# Reading a minibinder's interface with a Hyphomonadaceae toxin

The surface this binder covers on a Hyphomonadaceae toxin consists of one face of a helix, a neighboring strand and adjoining loops. It mixes charged and polar side chains with hydrophobic ones. All structures and binding effects described here are computed predictions, not experimental findings.

Target sequence: MTSLRLTDDARRDLADIRAYTLGMHGRTQADRYMRVLREGLKTLRQHPAIGYPVEDIHPGYRCYQISFHRVFYKIFDDAIAVVAILHQSQLPESQFEERGFTDPNSPPEKDQT

Starting binder, 90 residues: RSLLERLYDRAVRARPEDRPAYIDAFRLEANFRREMLRDFLASDEPSSEEARRQAREKLALINRRYANVDLIEAAPGASSEEIAALLPDQ

This is the structural model for those sequences.
């Protein structure tokens, strides 16, 4: 069974989405929308190929849209790593640069204060 | 084209083995949008008659496409041509 794992950045994206929706639309709508996102991630886990390649953003990544958010993920042998969950209006390239996904051969930045 | 329209088109045109994924994705989005539209139409908050009319039209379209997706699910081995013949002209 394919597992789906969220990076720390993706988990923070979900928390931010909930906080924003709660502030703008209240608890009932926030709970409803987070359910939509969780069910959409379940669909992605069950059908990893449902998204499409986004090689022009970052090599090896795929994108799957759930309602107003785009899920960026990569498929490994038996797992899916979700690296970002961005609102459809956000520019994904800037987020990939901030999170260090622009060049897989670049040395990791260990301290970026 | 909206995300819901793209998912519908994929469900109609997908190979039989890919269809369940697009059906699941379409239903999730359709149900969410119907919930929002129904809440808007049931609200006591003031809104223009044009906005209410557009919401009813959107809801009616989603309901028709949902019914078509139910027909697609009922024919799990059908080719895309057979699916197209099964659906009403919409």
């Amino acid at each position: 069974m394919t597992s789906l794992r969220l990076t720390d950045d993706a988990r923070r994206d979900l928390a931010d989405i909930r906080a924003y929706t709660l502030g703008m639309h209240g608890r009932t709508q926030a709970d409803r929308y987070m359910r939509v996102l969780r069910e959409g991630l379940k669909t992605l886990r069950q059908h990893p190929a449902i998204g499409y390649p986004v090689e022009d953003i970052h090599p090896g990544y795929r994108c799957y849209q759930i309602s107003f958010h785009r899920v960026f993920y990569k498929i490994f042998d038996d797992a899916i790593a979700v690296v970002a969950i961005l609102h459809q209006s956000q520019l994904p390239e800037s987020q990939f640069e901030e999170r260090g996904f622009t060049d897989p051969n670049s040395p990791p930045e260990k301290d970026q204060t | 084209r909206s995300l819901l329209e793209r998912l519908y088109d994929r469900a109609v045109r997908a190979r039989p083995e890919d269809r369940p994924a697009y059906i699941d994705a379409f239903r999730l989005e359709a149900n969410f949008r119907r919930e929002m539209l129904r809440d808007f139409l049931a609200s006591d908050e003031p809104s223009s008659e044009e906005a209410r009319r557009q919401a009813r039209e959107k809801l009616a379209l989603i309901n028709r496409r949902y019914a078509n997706v139910d027909l697609i699910e009922a024919a799990p081995g059908a080719s895309s041509e057979e699916i197209a013949a099964l659906l009403p002209d919409q």

The binder meets this surface with its first two helices. Each trial introduces mutations into the parent, meaning the best binder so far, and is judged against it.

## The second helix and the target's helical face

Binder Tyr22 rests against target Ile50, while binder Glu35 lies along target Arg32 and forms a salt bridge with it. Suppose Tyr22Val + Glu35Tyr were introduced. What would happen to binding?

It would probably weaken sharply. The variant has no reliable pose, so its contacts are unknown. Valine may be too short to reach Ile50, and tyrosine lacks the charge that pairs with arginine.

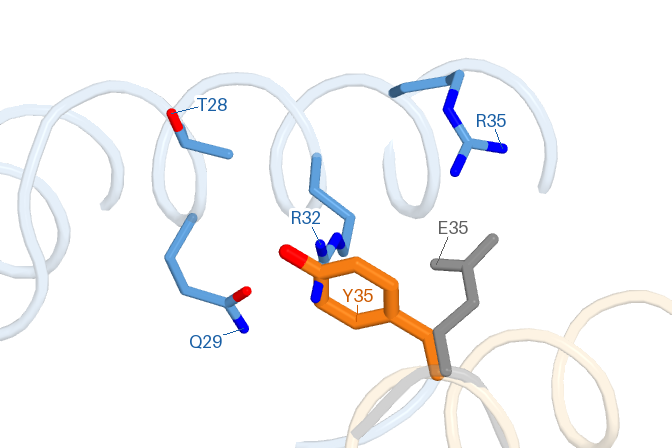
Glu35Tyr near target Gln29, Arg32 and Arg35, with the old side chain gray, the new one orange and target residues blue. These views use one predicted model apiece and draw its polar contacts as dashes; the text counts only contacts that most of the models share.

Binder Ala25 only grazes target Ile50 and Tyr64. Does Ala25Gly + Glu35His, which also replaces the partner of target Arg32, cost any binding?

Yes, much of the predicted binding is lost, along with a dependable placement. Histidine cannot supply the negative charge, and glycine may destabilize the helix.

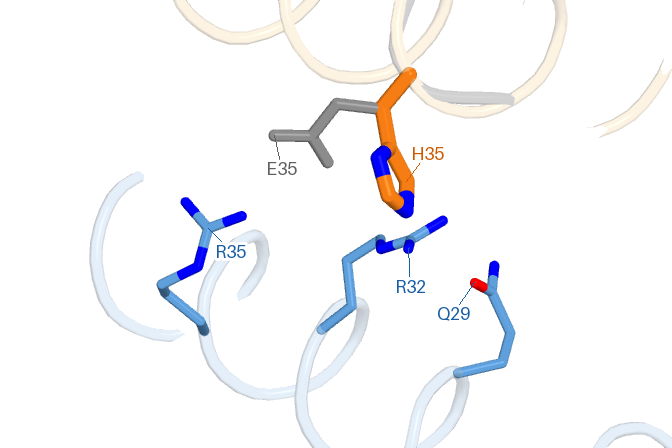
Glu35His beside target Gln29, Arg32 and Arg35.

Binder Leu28 packs against target Val36 and Glu39, whereas Ala75, in a loop, makes no lasting contact. What is the predicted effect of Leu28Arg + Ala75Asn?

Negative, and strongly so, with no convincing complex. Arginine might seem a good partner for target Glu39, but its charge probably suits the hydrophobic Val36 poorly.

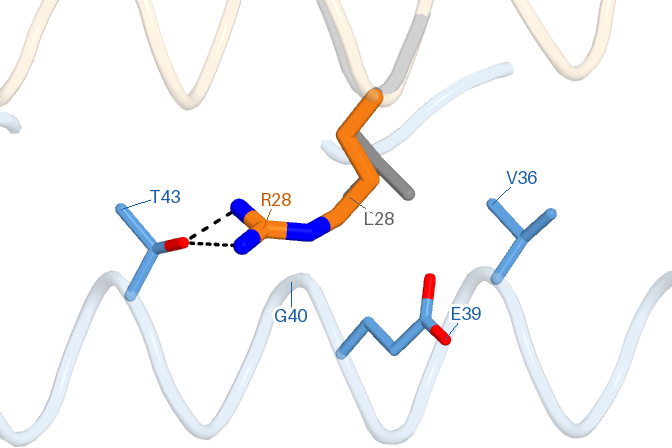
Leu28Arg with target Val36, Glu39, Gly40 and Thr43.

Next to the salt-bridging Glu35, binder Met36 brushes target Gln29. In the model, does Glu35Val + Met36Tyr tighten or loosen the complex?

It loosens it greatly, leaving the pose uncertain. A third different replacement for Glu35 again removes the charge, a plausible common cause, although the bulky tyrosine could contribute.

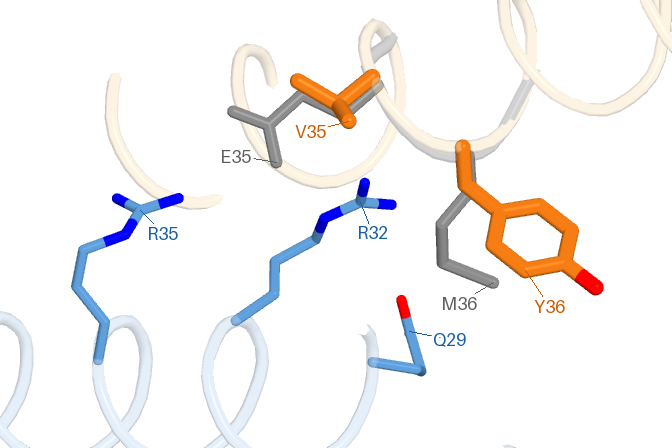
Glu35Val + Met36Tyr near target Gln29, Arg32 and Arg35.

Binder Phe32 nestles among target Arg32, Tyr33, Val36, Ser67 and Phe68, while Arg10, in the first helix, has no steady partner. Does Arg10Gln + Phe32Gly hurt binding?

Yes, it is predicted to hurt badly, and no clear binding arrangement emerges. Glycine probably leaves empty the space that the ring fills between the target's helix and loop.

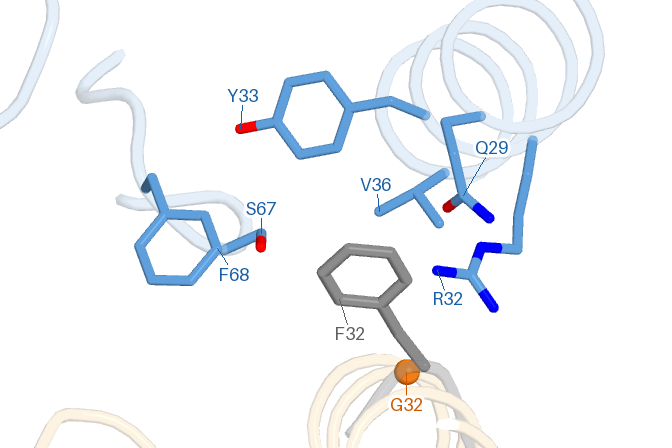
Phe32Gly amid target Arg32, Tyr33, Val36, Ser67 and Phe68.

Binder Asp24 skims target Thr43, Gln46 and His47, Phe32 sits between the target's helix and loop, and Leu71, in the third helix, has no steady contact. True or false: Asp24Glu + Phe32Tyr + Leu71Arg would favor binding.

True, according to the prediction. Glu24 packs against target Thr43 and hydrogen-bonds to it. Tyr32 keeps the packing on target Arg32, Tyr33 and Val36 and adds a hydrogen bond to target Gln29, against which binder Met36 now also settles. Arg71 makes no lasting contact. The longer acid and the added hydroxyl plausibly reach polar partners, but no mutation can be credited separately. All three enter the new parent.

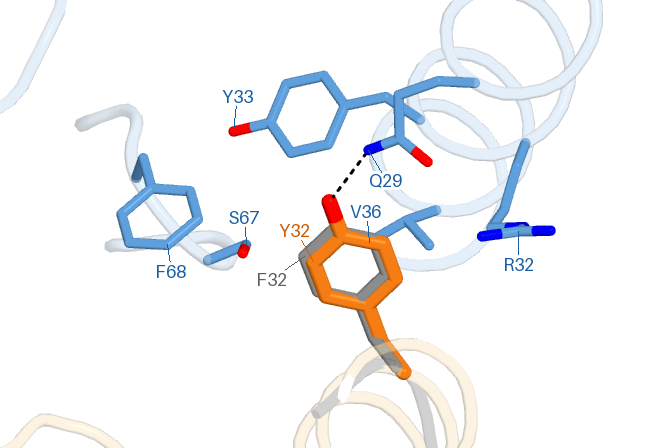
Phe32Tyr with target Gln29, Arg32, Tyr33 and Val36.

## The strand edge and the binder's outer positions

Binder Leu3, in the first helix, lies against target Gln65 and Ser67. Binder Glu29 hydrogen-bonds to that serine, including its backbone, and Glu35 still pairs with target Arg32. How would binding respond to Leu3Thr + Glu29Thr + Glu35Tyr?

It would probably fall steeply, as the binder no longer finds a settled position. Both threonines may be too short for the old contacts, and the acid at position 35 is gone too.

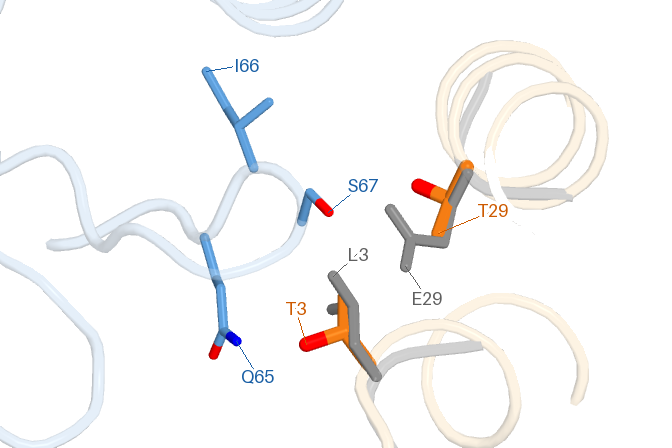
Leu3Thr + Glu29Thr opposite target Gln65, Ile66 and Ser67.

Binder Leu3 and Glu29 both meet target Ser67, while binder Arg33 has no regular partner. Is there a binding cost to Leu3Gly + Glu29Leu + Arg33Phe?

Yes, a heavy predicted cost, with no trustworthy pose. Glycine offers no side chain for packing and leucine's side chain cannot hydrogen-bond, so the hold on the strand edge is likely lost.

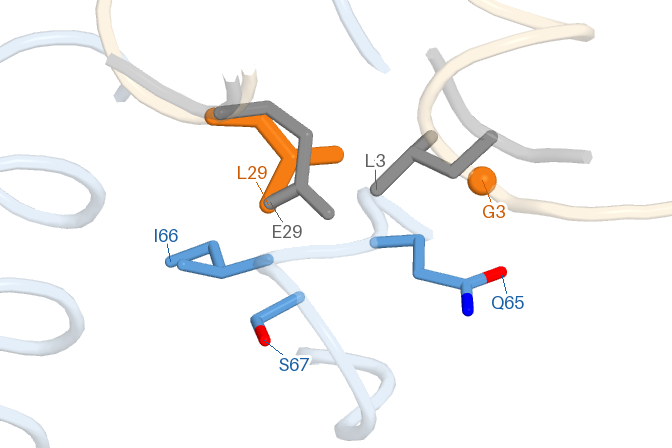
Leu3Gly + Glu29Leu opposite target Gln65, Ile66 and Ser67.

Binder Arg1 and Asp44 lie in loops, neither in steady contact with the target. What verdict describes the expected effect of Arg1Gln + Asp44Glu?

Neutral. The replacements also stay clear of the target, which fits the similar result. The parent is retained.

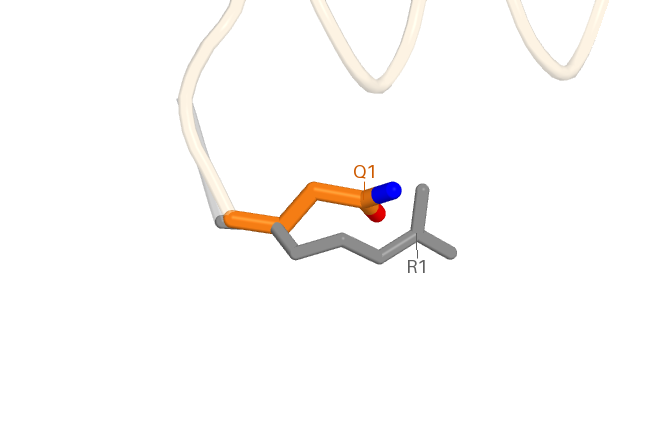
Arg1Gln, with no target residue close enough to draw.

Binder Leu3 covers target Gln65 and Ser67, and Glu35 holds target Arg32. Does Leu3Arg + Glu35Pro make the modelled complex tighter or looser?

Far looser, with no well-defined placement. Proline removes the salt bridge and probably distorts the second helix, so this says little about arginine at position 3 alone.

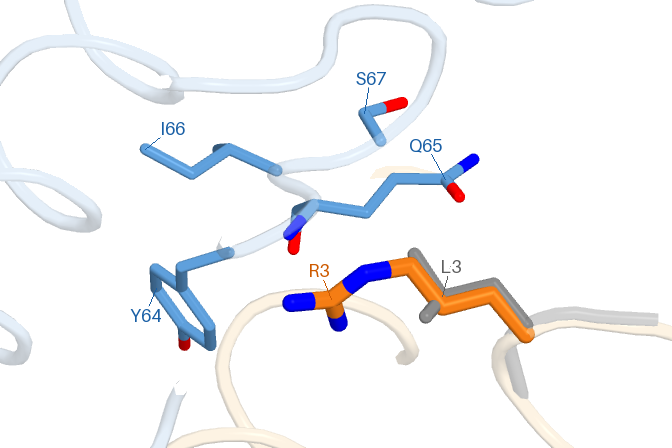
Leu3Arg beside target Tyr64, Gln65, Ile66 and Ser67.

## The site between helix and loop, and its neighbors

Binder Tyr32 hydrogen-bonds to target Gln29 and packs on Arg32, Tyr33 and Val36, while binder Leu3 rests on the strand edge. Does Leu3Val + Tyr32Asp harm binding?

Yes, severely in the model, which cannot place the variant reliably. Aspartate could in principle pair with target Arg32, but it probably cannot replace a ring's broad packing. Valine also shortens the reach of position 3.

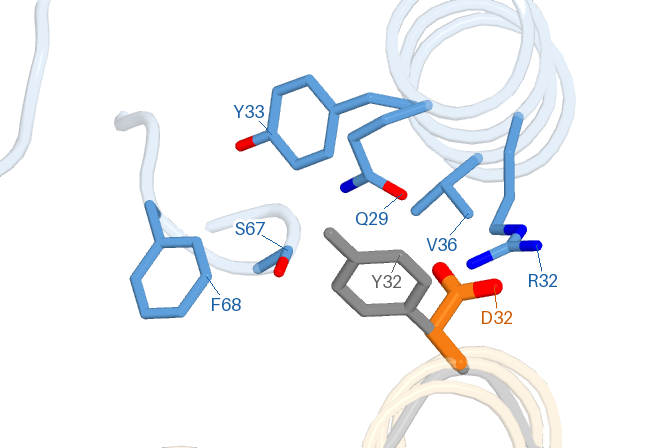
Tyr32Asp among target Gln29, Arg32, Tyr33 and Val36.

Binder Leu3 touches target Gln65 and Ser67, Leu28 touches target Val36 and Glu39, and Met36 touches target Gln29. True or false: Leu3Glu + Leu28Arg + Met36Glu would favor binding over the parent.

False; it is predicted to disfavor binding strongly, and the pose becomes doubtful. Three nonpolar contacts turn into charges, which are probably costly to shield from water.

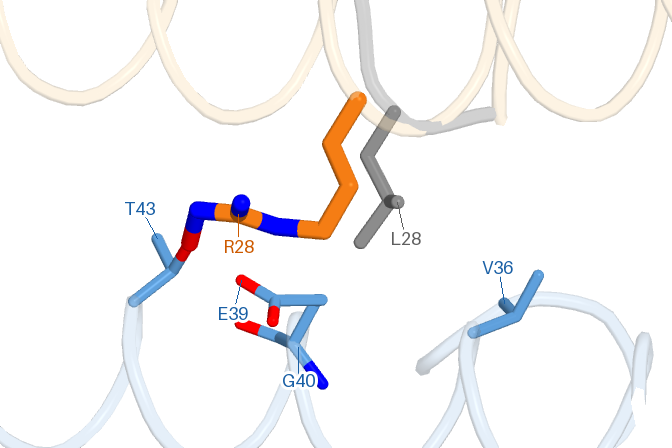
Leu28Arg facing target Val36, Glu39, Gly40 and Thr43.

Binder Glu24 hydrogen-bonds to target Thr43, and Tyr32 to target Gln29. If Glu24Phe + Tyr32Ile were introduced, what would become of binding?

It would likely weaken a great deal, with no credible arrangement remaining. Neither new side chain can form those bonds. Since phenylalanine at position 32 also lacks a hydroxyl yet gives a defined complex, isoleucine's smaller, branched shape may matter as well.

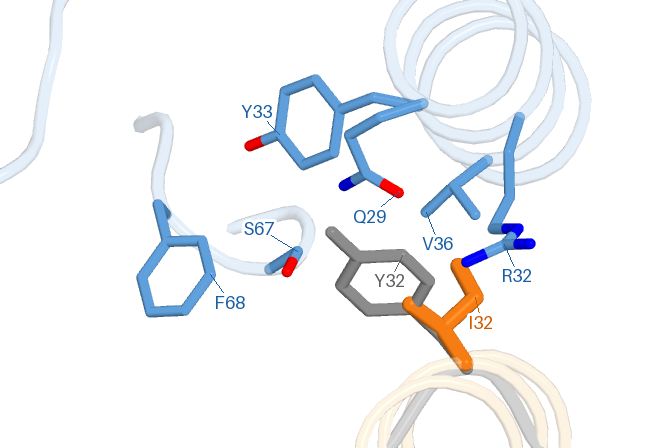
Tyr32Ile near target Arg32, Tyr33, Val36 and Phe68.

Target Arg32 meets both the ring of binder Tyr32 and, through a salt bridge, binder Asp39. Does Tyr32Ser + Asp39Trp sacrifice any binding?

Yes, the predicted loss is large, and the binder's position is unresolved. Serine keeps a hydroxyl without the ring, and tryptophan drops the charge, so the arginine probably loses two partners.

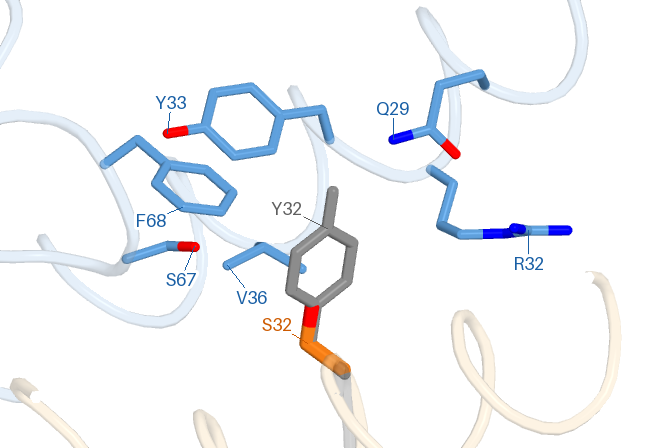
Tyr32Ser near target Gln29, Arg32, Tyr33 and Val36.

## The binder's arginines and second helix

Neither Arg1 nor Arg10 of the binder steadily touches the target. How does Arg1Gln + Arg10Gln affect computed binding?

Positive. Neither glutamine gains a contact, so the contacts do not explain the result. Less positive charge might suit a target patch bearing arginines, but that is conjecture, and Arg1Gln changed little when paired with Asp44Glu. Both mutations are carried into the parent.

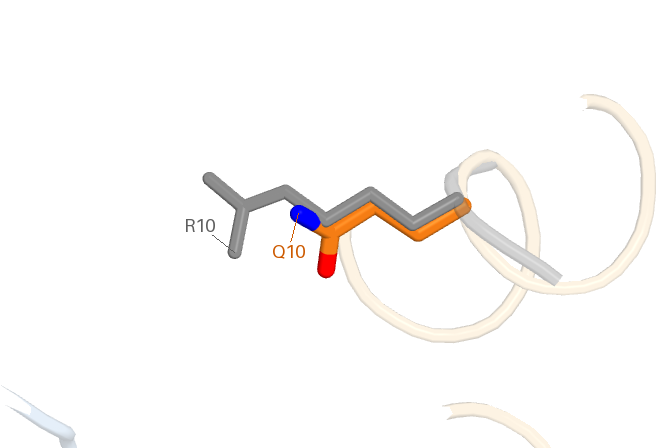
Arg10Gln, with no target residue near enough to show.

Binder Leu28 and Tyr32 both pack on target Val36, with the ring also against target Arg32 and Tyr33. Does Leu28His + Tyr32Glu tighten or loosen the predicted complex?

It loosens it drastically, and no firm pose survives. Two more polar side chains probably make a poor cover for the valine.

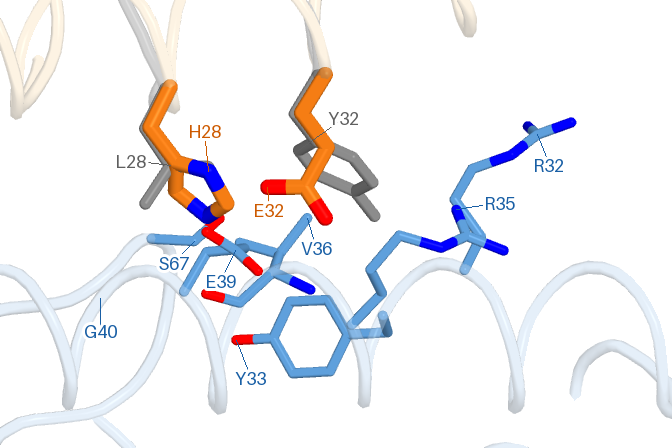
Leu28His + Tyr32Glu around target Arg32, Tyr33, Val36 and Glu39.

Binder Arg33 lacks a steady contact, and binder Asp39 forms a salt bridge with target Arg32. Does Arg33Ala + Asp39Glu hurt binding?

No, it is predicted to help. Binder Glu39 keeps the salt bridge, Ala33 has no lasting contact, and binder Glu29 picks up a hydrogen bond to the backbone of target Ser67, seen in an earlier parent too. Glutamate's extra reach or the two new residues' preference for helices could be responsible. Both mutations are kept.

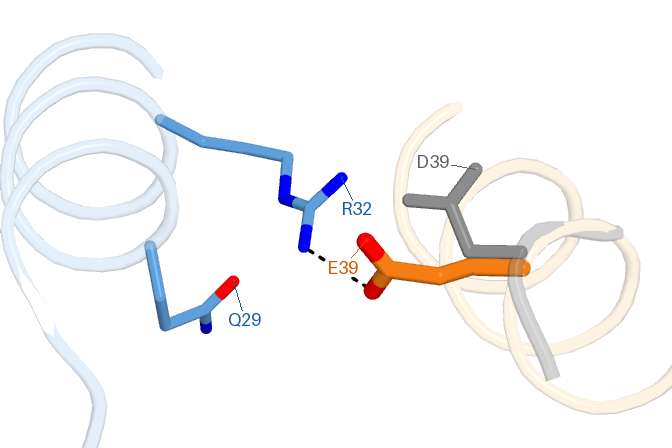
Asp39Glu with target Gln29 and Arg32.

## What this surface asks of a binder

The best design is predicted to bind far better than the starting one, with a well-defined interface. It carries Arg1Gln + Arg10Gln + Asp24Glu + Phe32Tyr + Arg33Ala + Asp39Glu + Leu71Arg.

Its sequence: QSLLERLYDQAVRARPEDRPAYIEAFRLEANYAREMLREFLASDEPSSEEARRQAREKLALINRRYANVDRIEAAPGASSEEIAALLPDQ

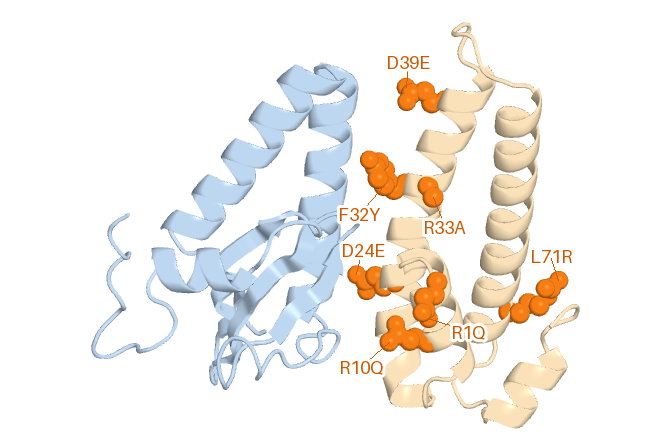
The whole final complex, with the target pale blue, the binder pale orange and side chains that differ from the start as orange spheres.

Every trial combines mutations, so preferences at single positions are inferences. The predictions favor an aromatic ring at binder position 32, covering target Arg32, Tyr33 and Val36, with tyrosine also able to reach Gln29. They favor acids at binder positions 35 and 39: in the best design both pair with target Arg32, and Glu35 also pairs with target Arg35.

Around this center, they favor binder Leu28 over target Val36, Leu3 on target Gln65 and Ser67, and Met36 against target Gln29. Glutamates at binder positions 24 and 29 hydrogen-bond to target Thr43 and Ser67, respectively, while binder Ala21 and Tyr22 cover target Ile50.

The models argue against nonaromatic residues at binder position 32, removing the acid at 35, and shrinking or charging the contacting leucines. The improved designs keep the chemistry of these contacts while extending its reach or changing positions away from the interface.